The target is the KNR4-like cell wall assembly/cell proliferation coordinating protein from Pseudomonadota.

Here is its sequence: MSIVDTYLTGLYQALPAQDLEQLKHSHGASEADLSRLLARYPQAPASLLELLGRLDGTHFRKYPNGEVFVLVLGSDVFEYPYYLSSVEQILEEAGQYNDSIADVYGDYVDEDPELLDPAIDGQLAMGERLCFSQCMNNGGTSRLYIDFNPAAGGSVGQVVRYLHDPDSYKVIAASFDDYLKQLVDQNYEFIFEDE

And here is the starting minibinder: SEFEEALAEEGLKGLMDVMEDQIIELMRQGHDDIEVKKIMHALQKLKRIQQASPDGELSEKELKFLKSVYNVLMTYIAEHQ

Here is the predicted structure of the unmutated complex.
Amino acid sequence: MSIVDTYLTGLYQALPAQDLEQLKHSHGASEADLSRLLARYPQAPASLLELLGRLDGTHFRKYPNGEVFVLVLGSDVFEYPYYLSSVEQILEEAGQYNDSIADVYGDYVDEDPELLDPAIDGQLAMGERLCFSQCMNNGGTSRLYIDFNPAAGGSVGQVVRYLHDPDSYKVIAASFDDYLKQLVDQNYEFIFEDE
Amino acid sequence: SEFEEALAEEGLKGLMDVMEDQIIELMRQGHDDIEVKKIMHALQKLKRIQQASPDGELSEKELKFLKSVYNVLMTYIAEHQ
């Protein structure tokens, strides 16, 4: 059983009934869309491709039979549960950012260790990180990325969480597989609803 | 904070009802982008949790989430006035 199978099985058991009803409208990404994703991000993890091949997004994703807006992911900050981006949304996000973290924060990036985890390369343009997830936050959007160009001490494919307010970028997992395992091991703690 | 003052003044249900009315008014004015939809989605989730709660309360974690929703809504309103 793959980590994606394990994650989805547990997720469908943990989600409230209303969210499960929406997910009935969902489908996986086409092989063509997954190929487009790999063309842009050749190092995309197999587990992310497997996940998107089963569920092509929950971030206000318009499927033929209905719109899906379901919080299916989490981070190290439980107040901010996350949507899964579709392949199309991932590729749109990739086209929007050419700034690096250092471009945005200047000298602050070197002075505040709470702003930028040292395992993250602050000079890399943000579009080089695969943004697979967004949450609601206070005036901006916190995001989850897969980072293929870590700084010293980091891992290729590490999961980076951008938190808006207070602004910070942290490595929250060494790989996407480890990230999904954390969600499973924490028993989907980001889900607040009780049925 | 503004959230804690609003919560003390309105009560939990009252505050969430006021927030929902504000979001509906934003949508009526044509502000129906994804950010407003995210705010409404989060608020409606919290209202269902509160209504299903035996004592009508939210946990500490759920209150932190409500505070985040409140701050996003107030920022959105301030930026679009």

All the effects described here are computed from the interfaces of predicted structures, and neither structures nor outcomes are measured.

Our first mutant is K45R, in helix 3 of the binder, and it underperforms in silico. The lysine forms a salt bridge with target D19 and rests against target L71. Arginine keeps the positive charge and the same partners, so the contacts don't explain the drop. The starting design remains the parent sequence, the best so far and the one we edit next.

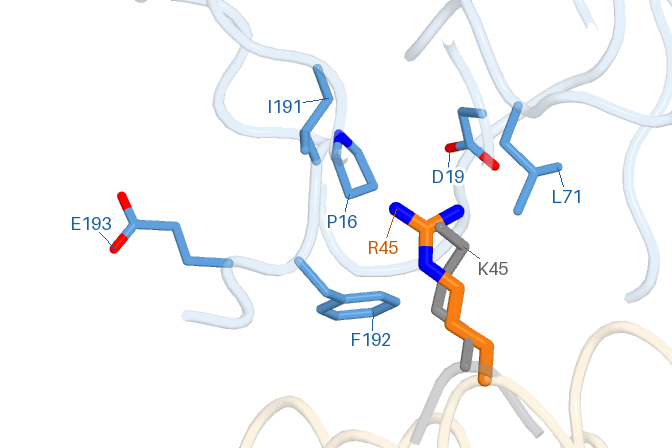
K45R is shown near target D19 and L71, with the old side chain gray, the new one orange and target residues blue. Throughout, dashed lines are the polar contacts of just the one model drawn; some don't hold up in repeat predictions, and the text doesn't count them.

At the same position we try K45I, and computed binding goes up. Isoleucine gives up target D19 and L71 and lies against target E193 instead. Elsewhere, binder R48 settles against target Q18, while binder V72 loses touch with target N137. The salt bridge to D19 is apparently dispensable, and K45I enters the parent sequence.

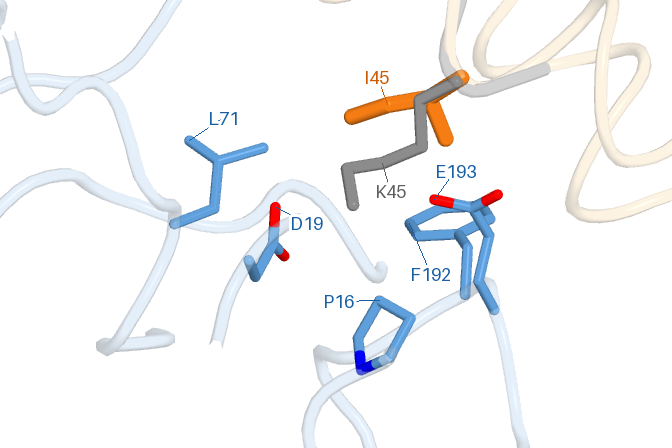
K45I is shown among target D19, L71, F192 and E193.

Next comes I39W, also in helix 3, and the predicted effect is strongly negative. In the parent sequence this isoleucine has no consistent contact with the target, yet with tryptophan the binder can't be placed reliably. Perhaps there is no room for so large a ring, though we have no trustworthy structure to check. We keep isoleucine.

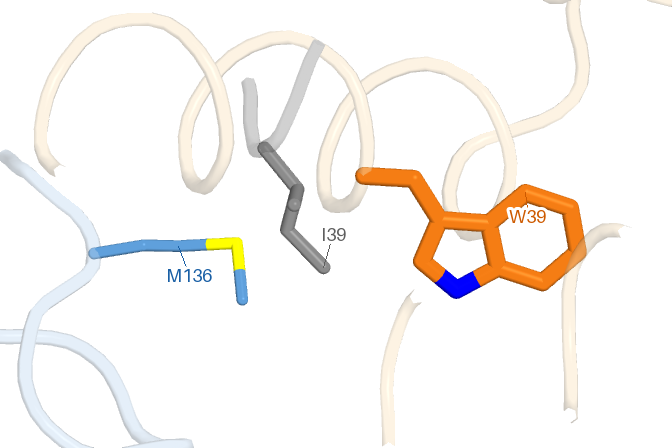
I39W appears beside target M136.

The R48Y mutant is much less likely to bind, by the model. Arginine reaches from helix 3 to lie along target Q18 and E193, forming a salt bridge with the glutamate. With tyrosine, the position of the binder becomes uncertain. A plausible reading is that a rigid, bulky phenol is a poor match for this polar, acidic spot, and arginine stays.

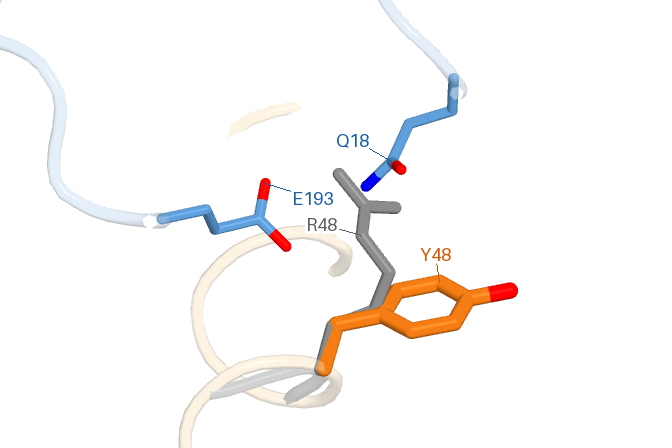
R48Y is laid onto the earlier design's pose, with target Q18 and E193.

Over in helix 4, K64F sends computed binding sharply down. Neither lysine nor phenylalanine holds a stable contact with the target here, but the binder shifts, and its A42 comes away from target M136. Local contacts don't tell us why trading a flexible, charged side chain for an aromatic one should move the binder. The edit is dropped.

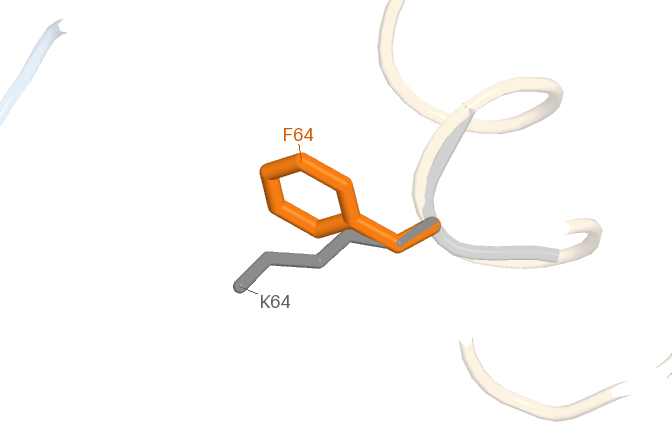
K64F is shown with the old binder laid onto the new pose and no target residue close enough to draw.

Back at binder position 45, the I45T mutant underperforms in silico by a wide margin. Isoleucine leans on target E193, whereas threonine finds no lasting partner, and binder I49, a helical turn away, loses E193 as well. Threonine is branched like isoleucine but shorter and more polar, so it may lack the reach to support this part of the interface. The parent sequence keeps I45.

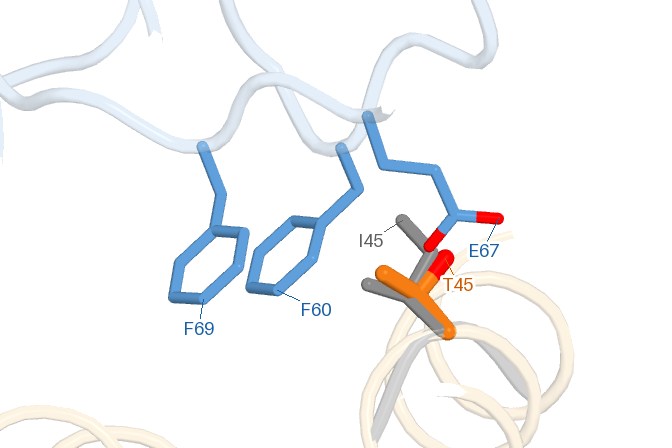
I45T is shown with the old binder laid onto the new pose, alongside target F60, E67 and F69.

Now we reverse a charge in helix 3 with K38E, and the predicted effect is positive. Lysine hydrogen-bonds to target H59 and Q134 and sits against the rings of target H59, F60 and Y83. Glutamate loses the Q134 bond but still bonds to H59 and touches F60 and Y83.

Farther away, binder N71 gains a hydrogen bond and close contact with target N138, and binder V72 regains target N137, although binder R48 slips off target Q18. Histidine can donate or accept a hydrogen bond, so it can partner either side chain, and the benefit may come from better seating of helix 4. We carry K38E forward with K45I.

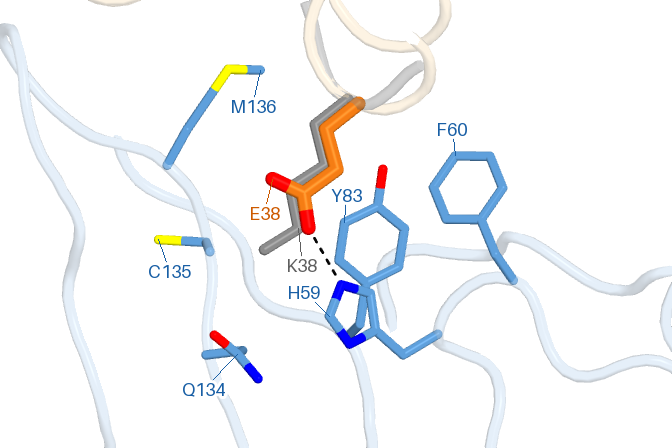
K38E is shown with target H59, F60, Y83, Q134 and M136.

What if we remove that charge, with E38Q? Computed binding stays about level. Glutamine preserves the hydrogen bond to target H59 and the contacts with target F60 and Y83, and it also touches target M136. This suggests that the earlier gain owes more to removing lysine, with its length or positive charge, than to adding an acid. E38 remains in the parent sequence.

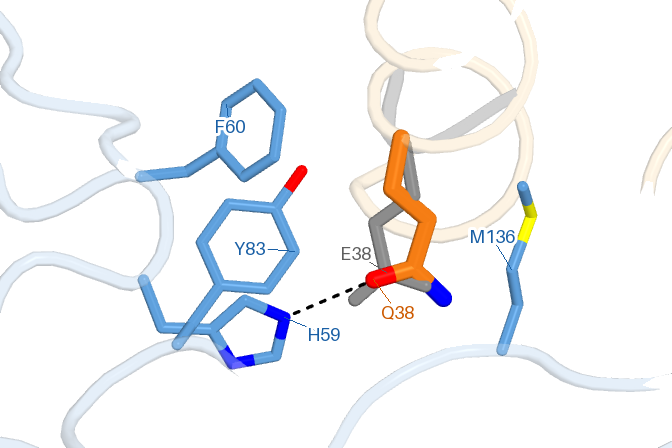
E38Q appears among target H59, F60, Y83 and M136.

With V72S, in helix 4, the mutant is more likely to bind, by the model. Valine rests against target M136, N137 and G139. Serine keeps the M136 contact and makes a hydrogen bond to the backbone of G139, which valine's side chain cannot do. A small hydroxyl group seems to suit this loop, where glycine leaves the backbone accessible.

Helix 3 responds too: binder E38 gains a hydrogen bond to the backbone of target M136, and binder I39 now touches that methionine. V72S joins the parent sequence.

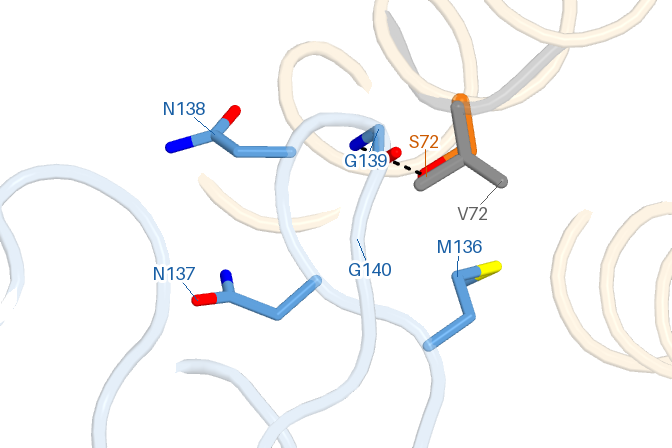
V72S is shown beside the target stretch from M136 to G140.

Shortening the binder's glutamate with E38D has an essentially neutral predicted effect. Aspartate retains the hydrogen bond to target H59, but loses the contacts with target F60, Y83 and M136, including the backbone bond. Those extras apparently add little, since glutamate, glutamine and aspartate all serve. We stay with glutamate.

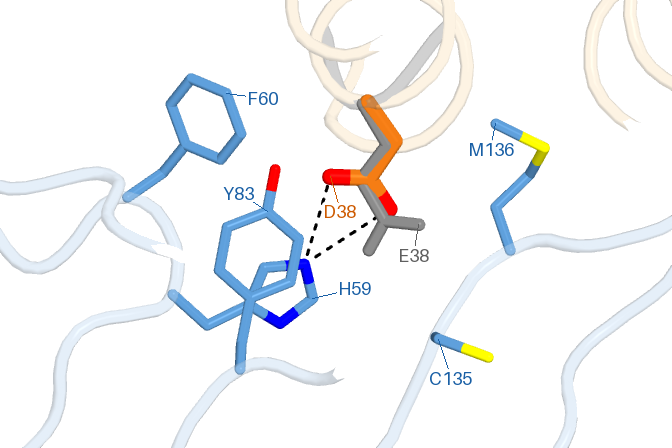
E38D is shown with target H59, F60, Y83 and M136.

The I45K edit restores the binder's original lysine, and computed binding hardly moves. In place of isoleucine's contact with target E193, lysine forms salt bridges with target D19 and D194. Binder R48 switches its salt bridge from E193 to D194, and binder I34 loses target H59.

Remember that isoleucine outperforms lysine in silico in the starting design. With E38 and S72 present, the new pairings with D194 may make up the difference, so a preference at one position can depend on the rest of the sequence. I45 is retained.

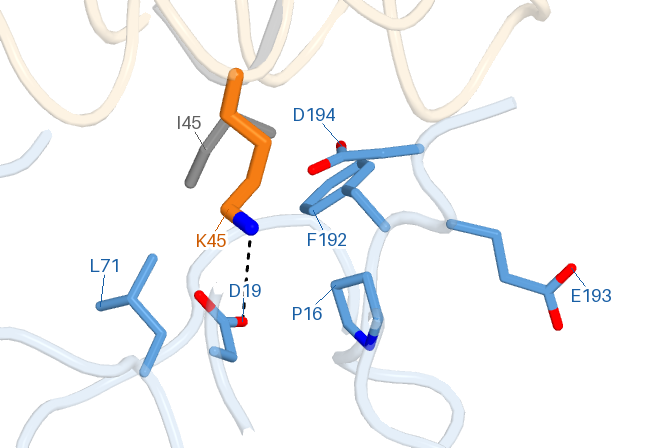
I45K appears near target D19, L71, E193 and D194.

The K61D mutant reverses a charge in helix 4 and performs on a par with the parent sequence in silico. Lysine stretches along target F78, E79 and F192 and hydrogen-bonds to the backbone of target E189. Aspartate keeps the F78 contact and brings its negative charge close to that of E79. We might expect a penalty, and the contacts don't explain its absence. Lysine stays.

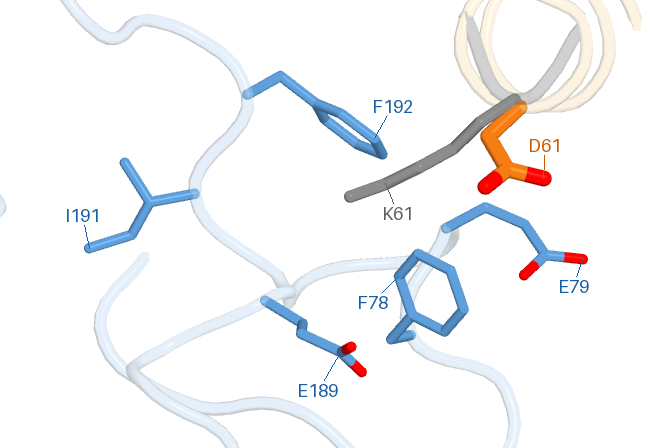
K61D is shown with target F78, E79, E189 and F192.

For I34L, in helix 3, the predicted effect is negligible. Both isomers lie against target H59 and F60, so these rings seem to accept either branching pattern in a hydrophobic side chain of this size. The parent sequence is unchanged.

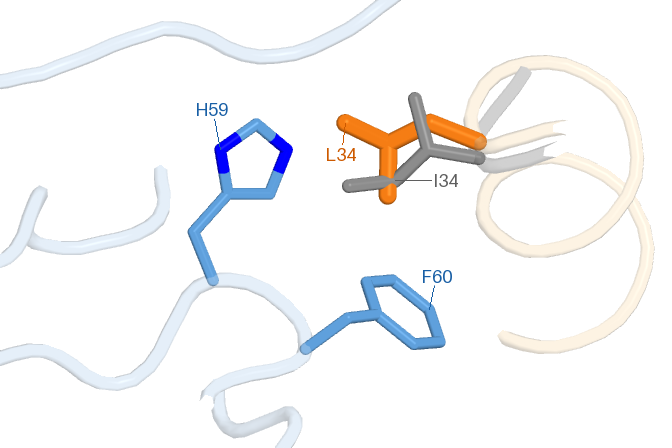
I34L appears beside target H59 and F60.

The N71T mutant, in helix 4, is about as likely to bind as the parent sequence, by the model. Asparagine both touches target N138 and hydrogen-bonds to it, while threonine keeps the contact without the bond. That bond therefore looks optional, and the edit isn't carried forward.

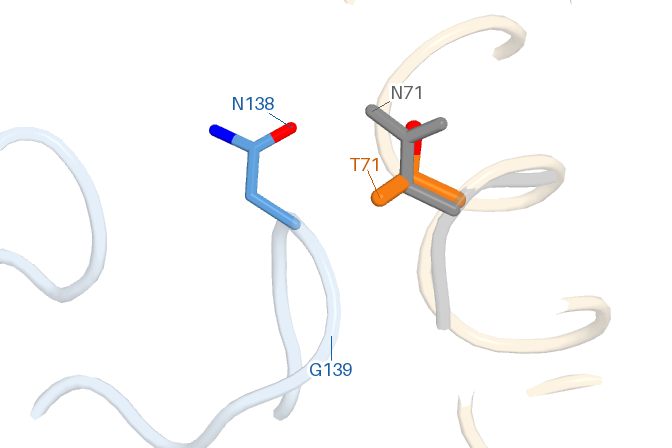
N71T is shown next to target N138 and G139.

With K37R, in helix 3, computed binding holds steady. Either side chain rests on target F60, and arginine adds a salt bridge to target E67. Pairing charges means giving up some of their contact with water, which may be why the addition brings no clear gain. We keep lysine.

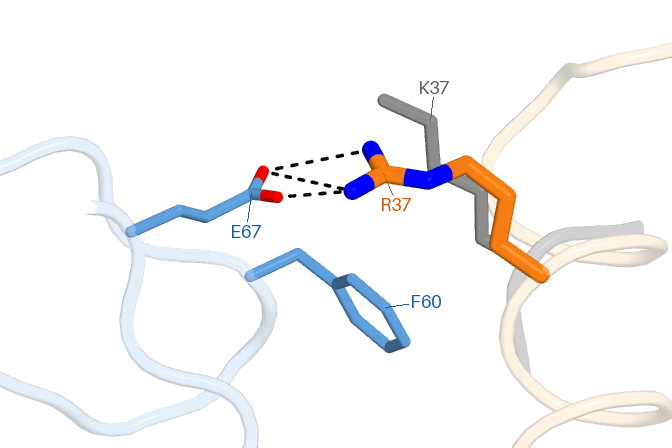
K37R is shown with target F60 and E67.

The R48H mutant roughly matches the parent sequence in silico. Arginine lies along target Q18 and E193, with a hydrogen bond to the first and a salt bridge to the second. Histidine replaces all this with a hydrogen bond to E193. So neither a ring nor the loss of that salt bridge is enough to account for the tyrosine result. Size or bonding geometry may matter more, though the parent sequences differ. R48 stays.

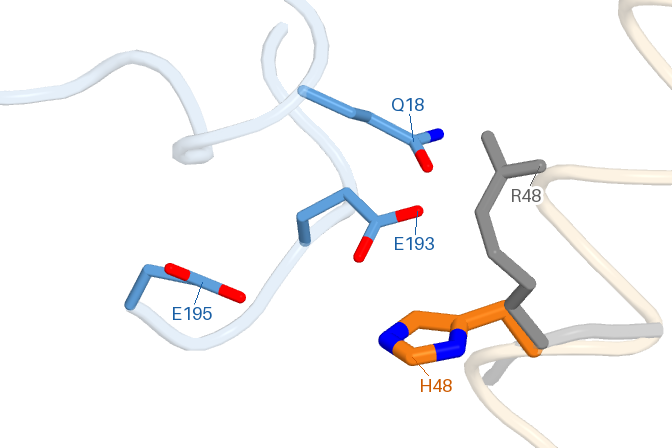
R48H appears with target Q18, E193 and E195.

The best design overall carries K38E, K45I and V72S. It far outperforms the starting design in silico, and its interface is predicted with confidence.

Here is its sequence: SEFEEALAEEGLKGLMDVMEDQIIELMRQGHDDIEVKEIMHALQILKRIQQASPDGELSEKELKFLKSVYNSLMTYIAEHQ

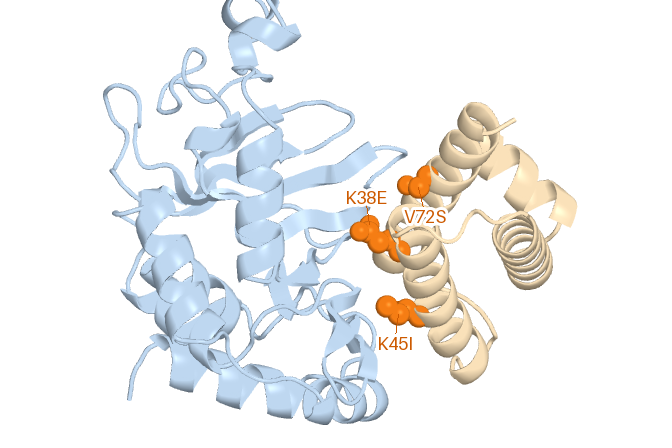
The whole final complex shows the target in pale blue and the binder in pale orange, with the side chains from K38E, K45I and V72S as orange spheres.

So what does this target want from a binder? The predictions favor an interface built on helices 3 and 4. Around target H59 and F60, they favor glutamate, glutamine or aspartate over lysine at binder position 38, and accept isoleucine or leucine at 34 and lysine or arginine at 37. Near target E193, they favor isoleucine at binder position 45, with lysine comparable once E38 and S72 are present, and arginine or histidine at 48. Along target M136 to G139, they favor a small side chain at binder position 72 that can bond to the backbone, as serine does.

In the modelled complex, binder H41 also hydrogen-bonds to target Y83 and the F69 backbone, and binder I49 and F65 lie against target F192, though no edit tests these positions. Binder positions 61 and 71 tolerate the edits tried. The predictions count against arginine at binder position 45, and most strongly against tryptophan at 39, threonine at 45, tyrosine at 48 and phenylalanine at 64.